# Substitutions in a nanobody against the acyl carrier protein AcpP

Target, AcpP: MSDIAERVKKIVIDHLGVDAEKVSEGASFIDDLGADSLDTVELVMAFEEEFGVEIPDDAADSILTVGDAVKFIEKAQA

Starting nanobody, numbered sequentially along the chain: QVKLEESGGGLVQAGGSLRLSCAASERSVSSYVMAWFRQAPGAEREFVAVISSTGGTKYYADSVKGRFTISRDNAKVTVYLQMNNLKREDTAVYFCAVAATVRHLDLVENYEYWGQGTQVTVSS

A model of the two together, with the target as the first chain:
Amino acid sequence: MSDIAERVKKIVIDHLGVDAEKVSEGASFIDDLGADSLDTVELVMAFEEEFGVEIPDDAADSILTVGDAVKFIEKAQA
Amino acid sequence: QVKLEESGGGLVQAGGSLRLSCAASERSVSSYVMAWFRQAPGAEREFVAVISSTGGTKYYADSVKGRFTISRDNAKVTVYLQMNNLKREDTAVYFCAVAATVRHLDLVENYEYWGQGTQVTVSS
Repeated sequence: MSDIAERVKKIVIDHLGVDAEKVSEGASFIDDLGADSLDTVELVMAFEEEFGVEIPDDAADSILTVGDAVKFIEKAQA
Repeated sequence: QVKLEESGGGLVQAGGSLRLSCAASERSVSSYVMAWFRQAPGAEREFVAVISSTGGTKYYADSVKGRFTISRDNAKVTVYLQMNNLKREDTAVYFCAVAATVRHLDLVENYEYWGQGTQVTVSS
């Protein structure tokens, strides 16, 4: 698991209060991890803060799974 | 020692518009998530809108979605609330606040600094 993936997973676990075993890269924030619409906005804000990146609304709309978040952050920091 | 000062409130007819401003005393506030809350007489403070530190991400209470727009100008360290199509139920004191955390942003306990409020009164 990459450093970015591990840090994303930790944020998701802490924010949503879910078991670490449920936080796979394919896991959907809403469908698999029980996030509501405010939770997803808050997660995006948490990712911006942790990684020092900007996630505009149109990119945020494409971040539906844990893996989507990891890929976006890896690309933004490259 | 963050101080927040709301302005732009007043008396407006139903269907009208107002623009609220919230100016911060510290440049560091431009790095924080900011929100607007409101409190009607005899009620608890309720969430209105929240904006990310960059201004790129926003979220609104269902009761104001489509009518209110939150924005910010980080060069001026100021957050705005554009309120359109105002209704009598929008009558309240409006407060801006600085988030302590990005968790549960609709709850007052997750905000560390608050302004004194500005009164908005919507007449029929």

All structures and binding effects described here are computed rather than measured.

## 1. S28T + V108P

In the predictions, S28T + V108P appears to be neutral. Neither binder position, 28 in CDR1 or 108 in CDR3, touches the target consistently before or after substitution. The starting sequence remains the working design, the best so far, on which each mutant is built and against which it is judged.

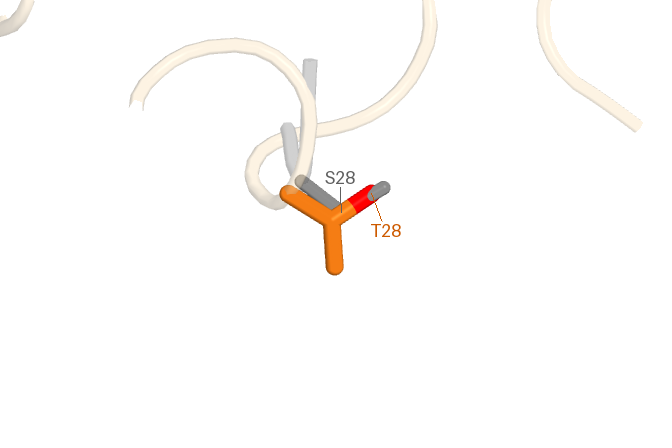
S28T, with the old side chain gray and the new one orange; target residues, blue in other close-ups, are too distant to appear. These views use one predicted model apiece and draw its polar contacts as dashes; the discussion ignores those that don't recur across predictions.

## 2. L105R

L105R is expected to lower affinity sharply. Binder L105, in CDR3, rests against target E42 and M45 and hydrogen-bonds to E42 through its backbone. With arginine, no reliable binding arrangement emerges. Although E42 is acidic, the site seems to need a compact hydrophobic side chain more than an opposite charge, and leucine stays.

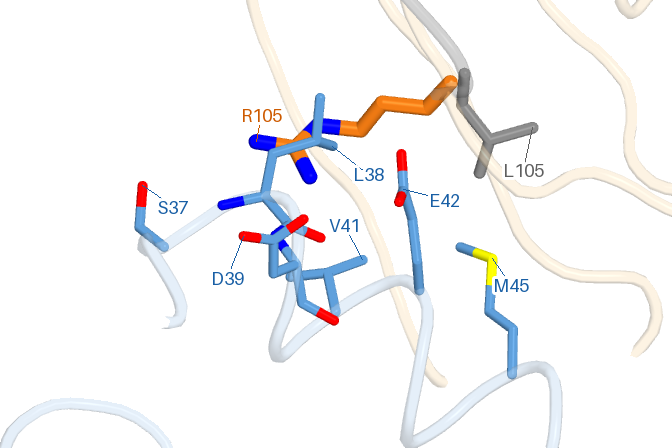
L105R superimposed on the earlier design's pose, near target L38, E42 and M45.

## 3. S30I

For S30I, predicted affinity shows little departure from the working design. Neither serine nor isoleucine at this binder CDR1 position makes lasting contact with AcpP, so the added hydrophobic surface presumably finds no partner. Serine is retained.

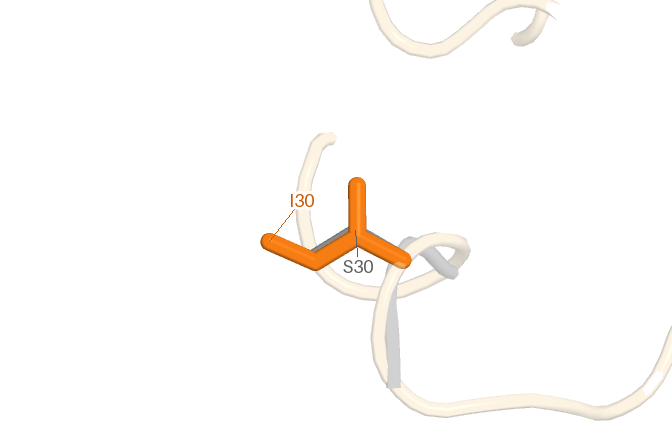
S30I, with no target residue near enough to be drawn.

## 4. L105W

If L105W is made, the nanobody is predicted to bind far worse. Leucine's fit against target E42 and M45 gives way to a complex that cannot be modelled with confidence. Tryptophan is largely hydrophobic, which suggests that size and shape matter here as well as polarity. The mutant is dropped.

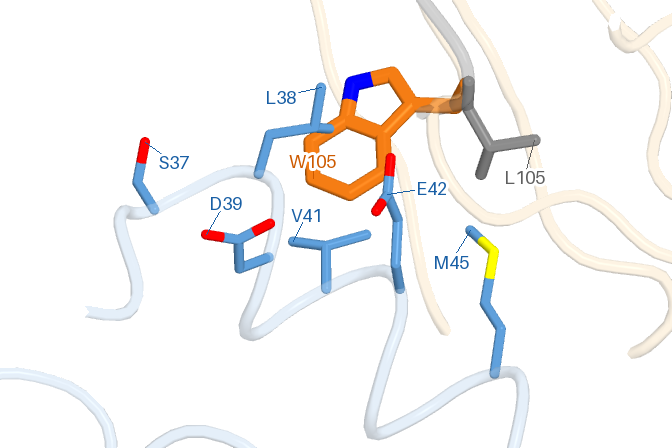
L105W laid onto the earlier design's pose, beside target L38, E42 and M45.

## 5. V102P

Introducing V102P lowers the computed affinity. Proline preserves this CDR3 residue's packing against M45 and A46 on a target helix, but binder D106 now lies close to target E42. The rigid ring may reshape the loop and push the two negative charges together. Valine is kept.

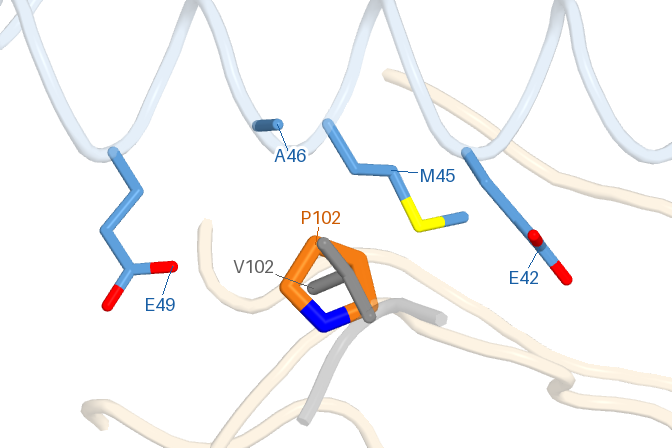
V102P with target E42, M45, A46 and E49.

## 6. S53R + R103K

As modelled, S53R + R103K appears to boost binding. In CDR2, binder S53 has no stable partner, whereas the longer R53 lies against target E48 and hydrogen-bonds to the backbone of target E48 and V53. In CDR3, K103 reproduces arginine's hydrogen bond to the target D14 backbone and its packing with H15. The new contacts point to R53, although this mutant cannot separate the two substitutions. Both enter the working design.

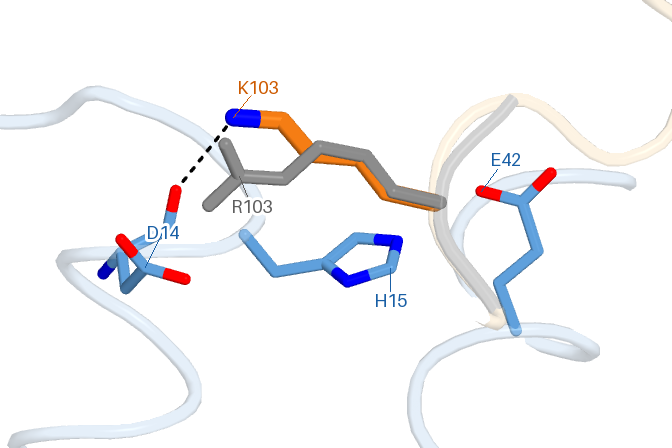
R103K with target D14, H15 and E42.

## 7. V102I + L105F

V102I + L105F is expected to reduce affinity greatly. Binder V102 and L105 both touch target M45, and enlarging them together leaves the binding geometry uncertain. Crowding at position 105 would agree with the tryptophan result, but isoleucine may also contribute. Neither is adopted.

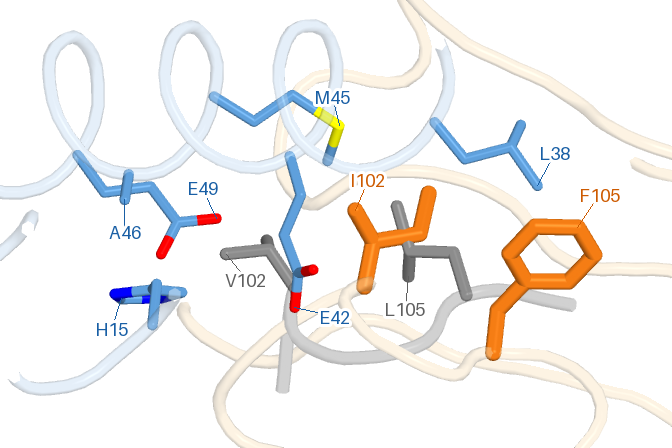
V102I + L105F near target L38, E42, M45 and A46.

## 8. R53D + T54R

With R53D + T54R, predicted affinity declines from that of the working design. Binder D53 loses arginine's contacts and places a negative charge beside target E48. Binder R54 keeps threonine's packing with target E54 and adds hydrogen bonds to the backbone of target G52 and V53. Repulsion and lost contacts at position 53 plausibly outweigh these additions, and the pair is set aside.

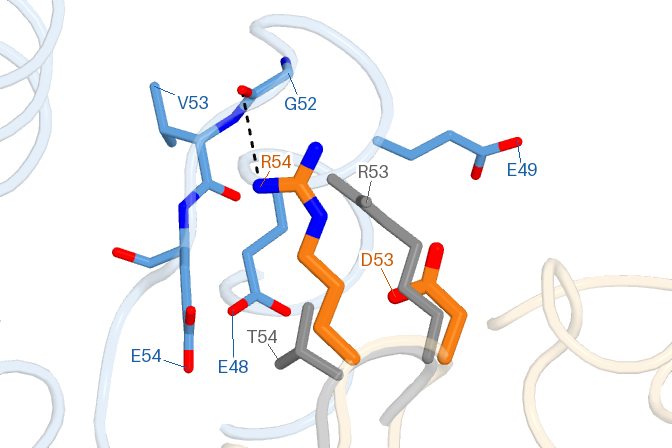
R53D + T54R with target E48, G52, V53 and E54.

## 9. K103R + V108P

If K103R + V108P is made, the nanobody is predicted to bind about equally well. Either basic residue at binder position 103 engages target H15 and the D14 backbone, while position 108 again has no steady contact. This strengthens the inference that S53R drives the gain in mutant 6. The working design is unchanged.

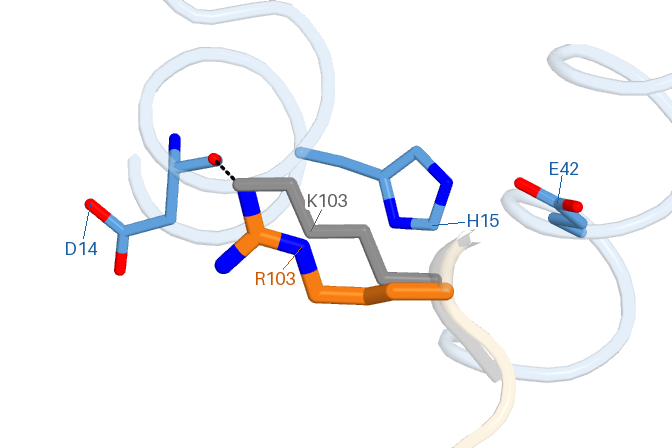
K103R beside target D14, H15 and E42.

## 10. T57V

Introducing T57V raises the computed affinity. Binder T57, in CDR2, touches target V41 and hydrogen-bonds to the backbone of target I55. Valine, similar in shape but with a methyl in place of the hydroxyl, keeps the packing and gives up the bond. A nonpolar group apparently suits this hydrophobic patch better than a polar one, even one with a partner. V57 is carried forward.

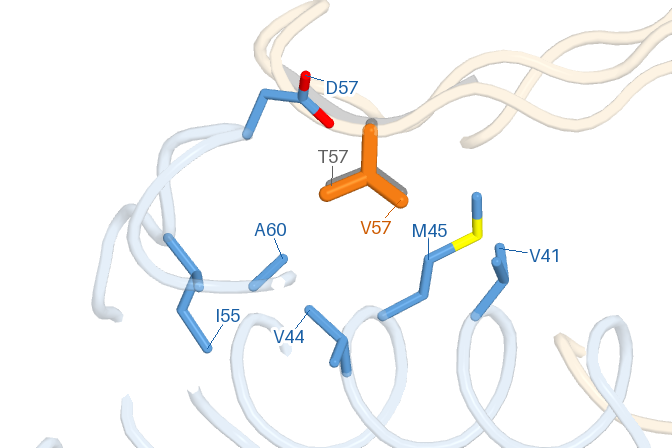
T57V among target V41, V44, M45 and I55.

## 11. S52Q + G56S

According to the calculations, S52Q + G56S appears to compromise binding severely. Binder Q52 retains serine's packing with target M45 and adds hydrogen bonds to the M45 backbone and to E48. Binder S56 keeps glycine's main-chain bond with target D57 and also bonds to E48. The only loss is the bond from binder R53 to target V53, so the contacts hardly explain so large a decline. Strain in CDR2 is one possibility. Both substitutions are discarded.

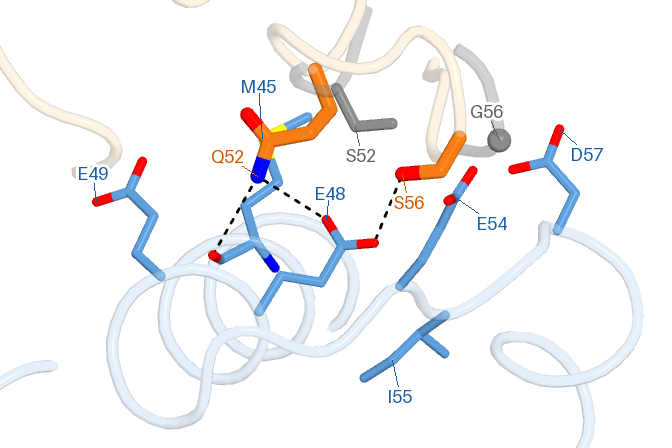
S52Q + G56S with target M45, E48 and D57.

## 12. V57A

V57A is expected to lower affinity for AcpP. Where binder V57 sits against target V41, alanine only grazes target V41, V44, M45 and D57. Read alongside T57V, this suggests that the position needs enough bulk to reach the surface as well as nonpolar character. Valine stays.

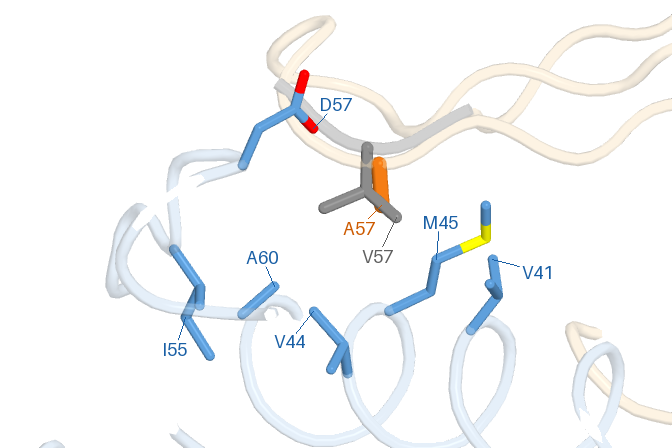
V57A near target V41, V44, M45 and D57.

## 13. Y32K + T54S

For Y32K + T54S, predicted affinity improves over the working design. Binder S54 maintains threonine's contact with target E54 and gains a hydrogen bond to target E48, while binder R53 loses its bonds to the target backbone. CDR1 position 32 has no persistent contact as either residue. The new bond may help, as may lysine's longer-range attraction to an acidic target, but their contributions cannot be separated. Both join the working design.

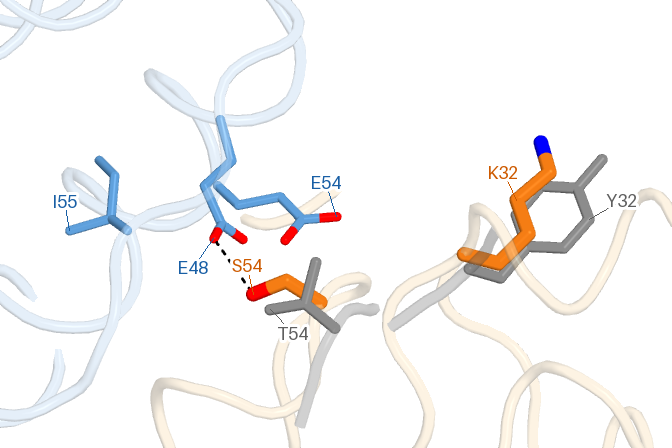
Y32K + T54S with target E48, E54 and I55.

## 14. V50M

If V50M is made, binding is predicted to be much weaker. Binder V50, in CDR2, touches target M45, and methionine reaches target L38 as well. However, binder L105 loses its packing with M45, and binder D106 approaches the like charge of target E42. The longer side chain seems to win its extra contact by displacing CDR3, and it is not retained.

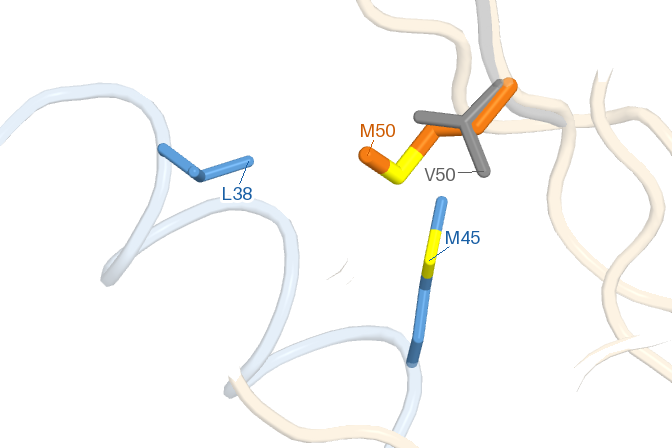
V50M with target L38 and M45.

## 15. S31D

Introducing S31D keeps the computed affinity about level. Binder position 31, in CDR1, forms no regular contact as serine or aspartate. An added negative charge thus seems tolerable away from the interface, even against an acidic target. The working design keeps serine.

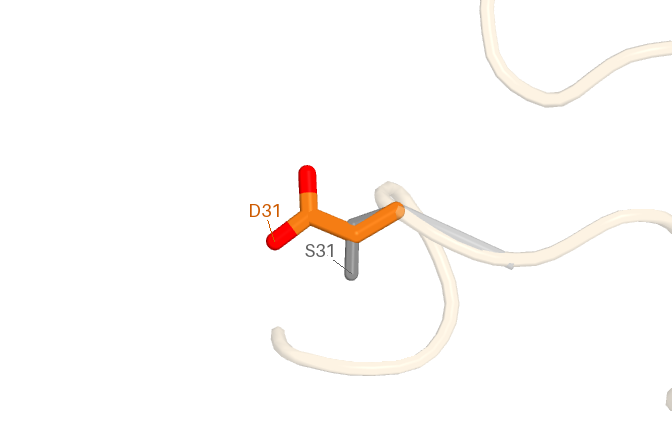
S31D, with no target residue close enough to show.

## 16. V57P + Y59K

In the models, V57P + Y59K appears to weaken binding greatly. Binder P57 trades valine's contact with target V41 for V44, M45 and E48. Binder Y59 lies across target S37, L38 and V41; lysine hydrogen-bonds to S37 and still touches the other two. Elsewhere in CDR2, S52 gains a hydrogen bond to target E48, but R53 leaves E48 and G56 loses its main-chain bond with target D57. Loop distortion, loss of the aromatic ring or both could be responsible. The pair is rejected.

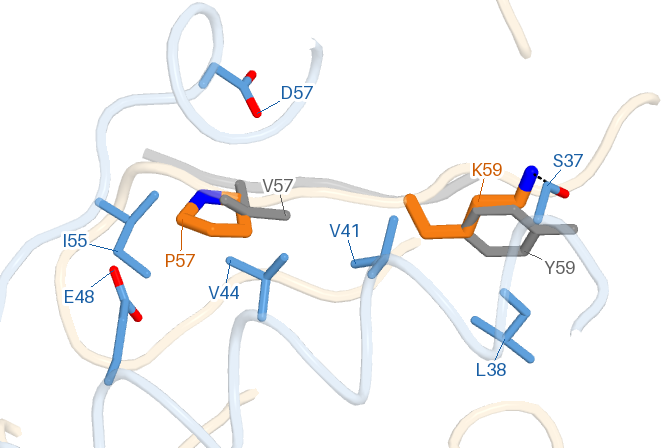
V57P + Y59K with target S37, L38, V41, V44 and E48.

## 17. R53Y + L105I

R53Y + L105I is expected to cause a large drop in affinity. Binder Y53 still rests on target E48 and adds a hydrogen bond to the target V53 backbone. Binder I105 keeps leucine's contacts and also reaches target L38. Meanwhile, binder Y59 loses target S37, and binder D106 nears target E42. Isoleucine's branching beside the backbone may shift CDR3 into this repulsion, although tyrosine could share responsibility. Neither is kept.

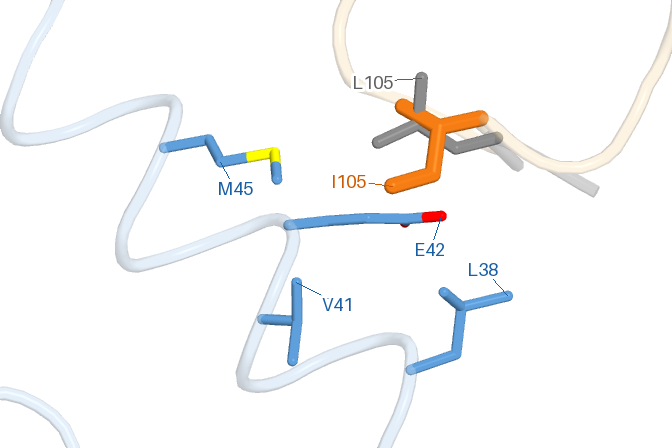
L105I among target L38, V41, E42 and M45.

## 18. V33P + D106N

With V33P + D106N, predicted affinity stays close to that of the working design. Binder P33, in CDR1, meets target M45 as valine does, and binder N106 preserves aspartate's contact with target L38. Removing the charge may offer little when D106 is already clear of target E42. The working design stands.

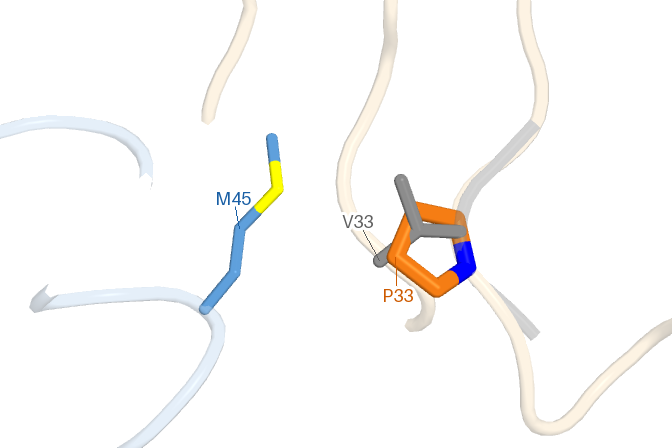
V33P beside target M45.

## The resulting design and the preferences of AcpP

The best design is mutant 13, which carries Y32K + S53R + T54S + T57V + R103K relative to the start. It is predicted to bind far better than the starting nanobody, and its interface is modelled with confidence.

Final sequence: QVKLEESGGGLVQAGGSLRLSCAASERSVSSKVMAWFRQAPGAEREFVAVISRSGGVKYYADSVKGRFTISRDNAKVTVYLQMNNLKREDTAVYFCAVAATVKHLDLVENYEYWGQGTQVTVSS

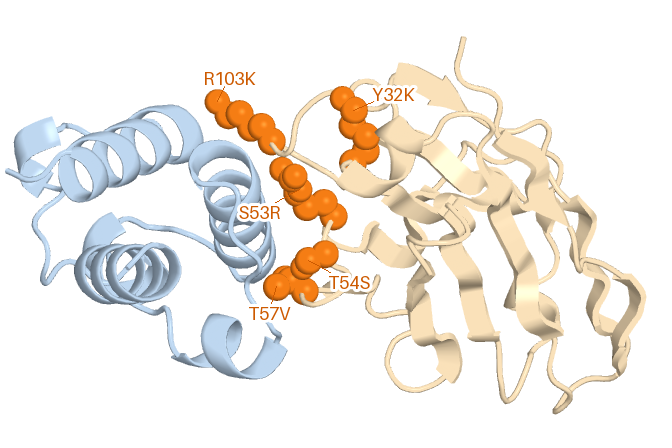
The final complex, with AcpP pale blue, the nanobody pale orange and the side chains that differ from the start as orange spheres.

The predictions favor a close, mostly hydrophobic fit along the target helix from S37 to E49. Binder V33, V50, S52, V102 and L105 surround target M45 with small or medium side chains, and leucine is preferred at 105 among the residues tried. Binder V57 supplies suitable nonpolar bulk at target V41, Y59 covers target S37, L38 and V41, and D106 adjoins L38.

Polar contacts flank this core. The backbones of binder H104 and L105 hydrogen-bond to target E42, and that of G56 to target D57. Near target E48, the favored combination is arginine at binder position 53 and serine at 54, while lysine or arginine serves at 103 beside target H15.

The predictions disfavor bulky or charged residues at binder position 105, a longer side chain at 50, alanine at 57, proline at 102 and changes that bring binder acids near target E42 or E48. Enlarging 52 and 56 together is also disfavored, as is V57P + Y59K. Preserving the fit around target V41 and M45 appears to matter more than adding hydrogen bonds.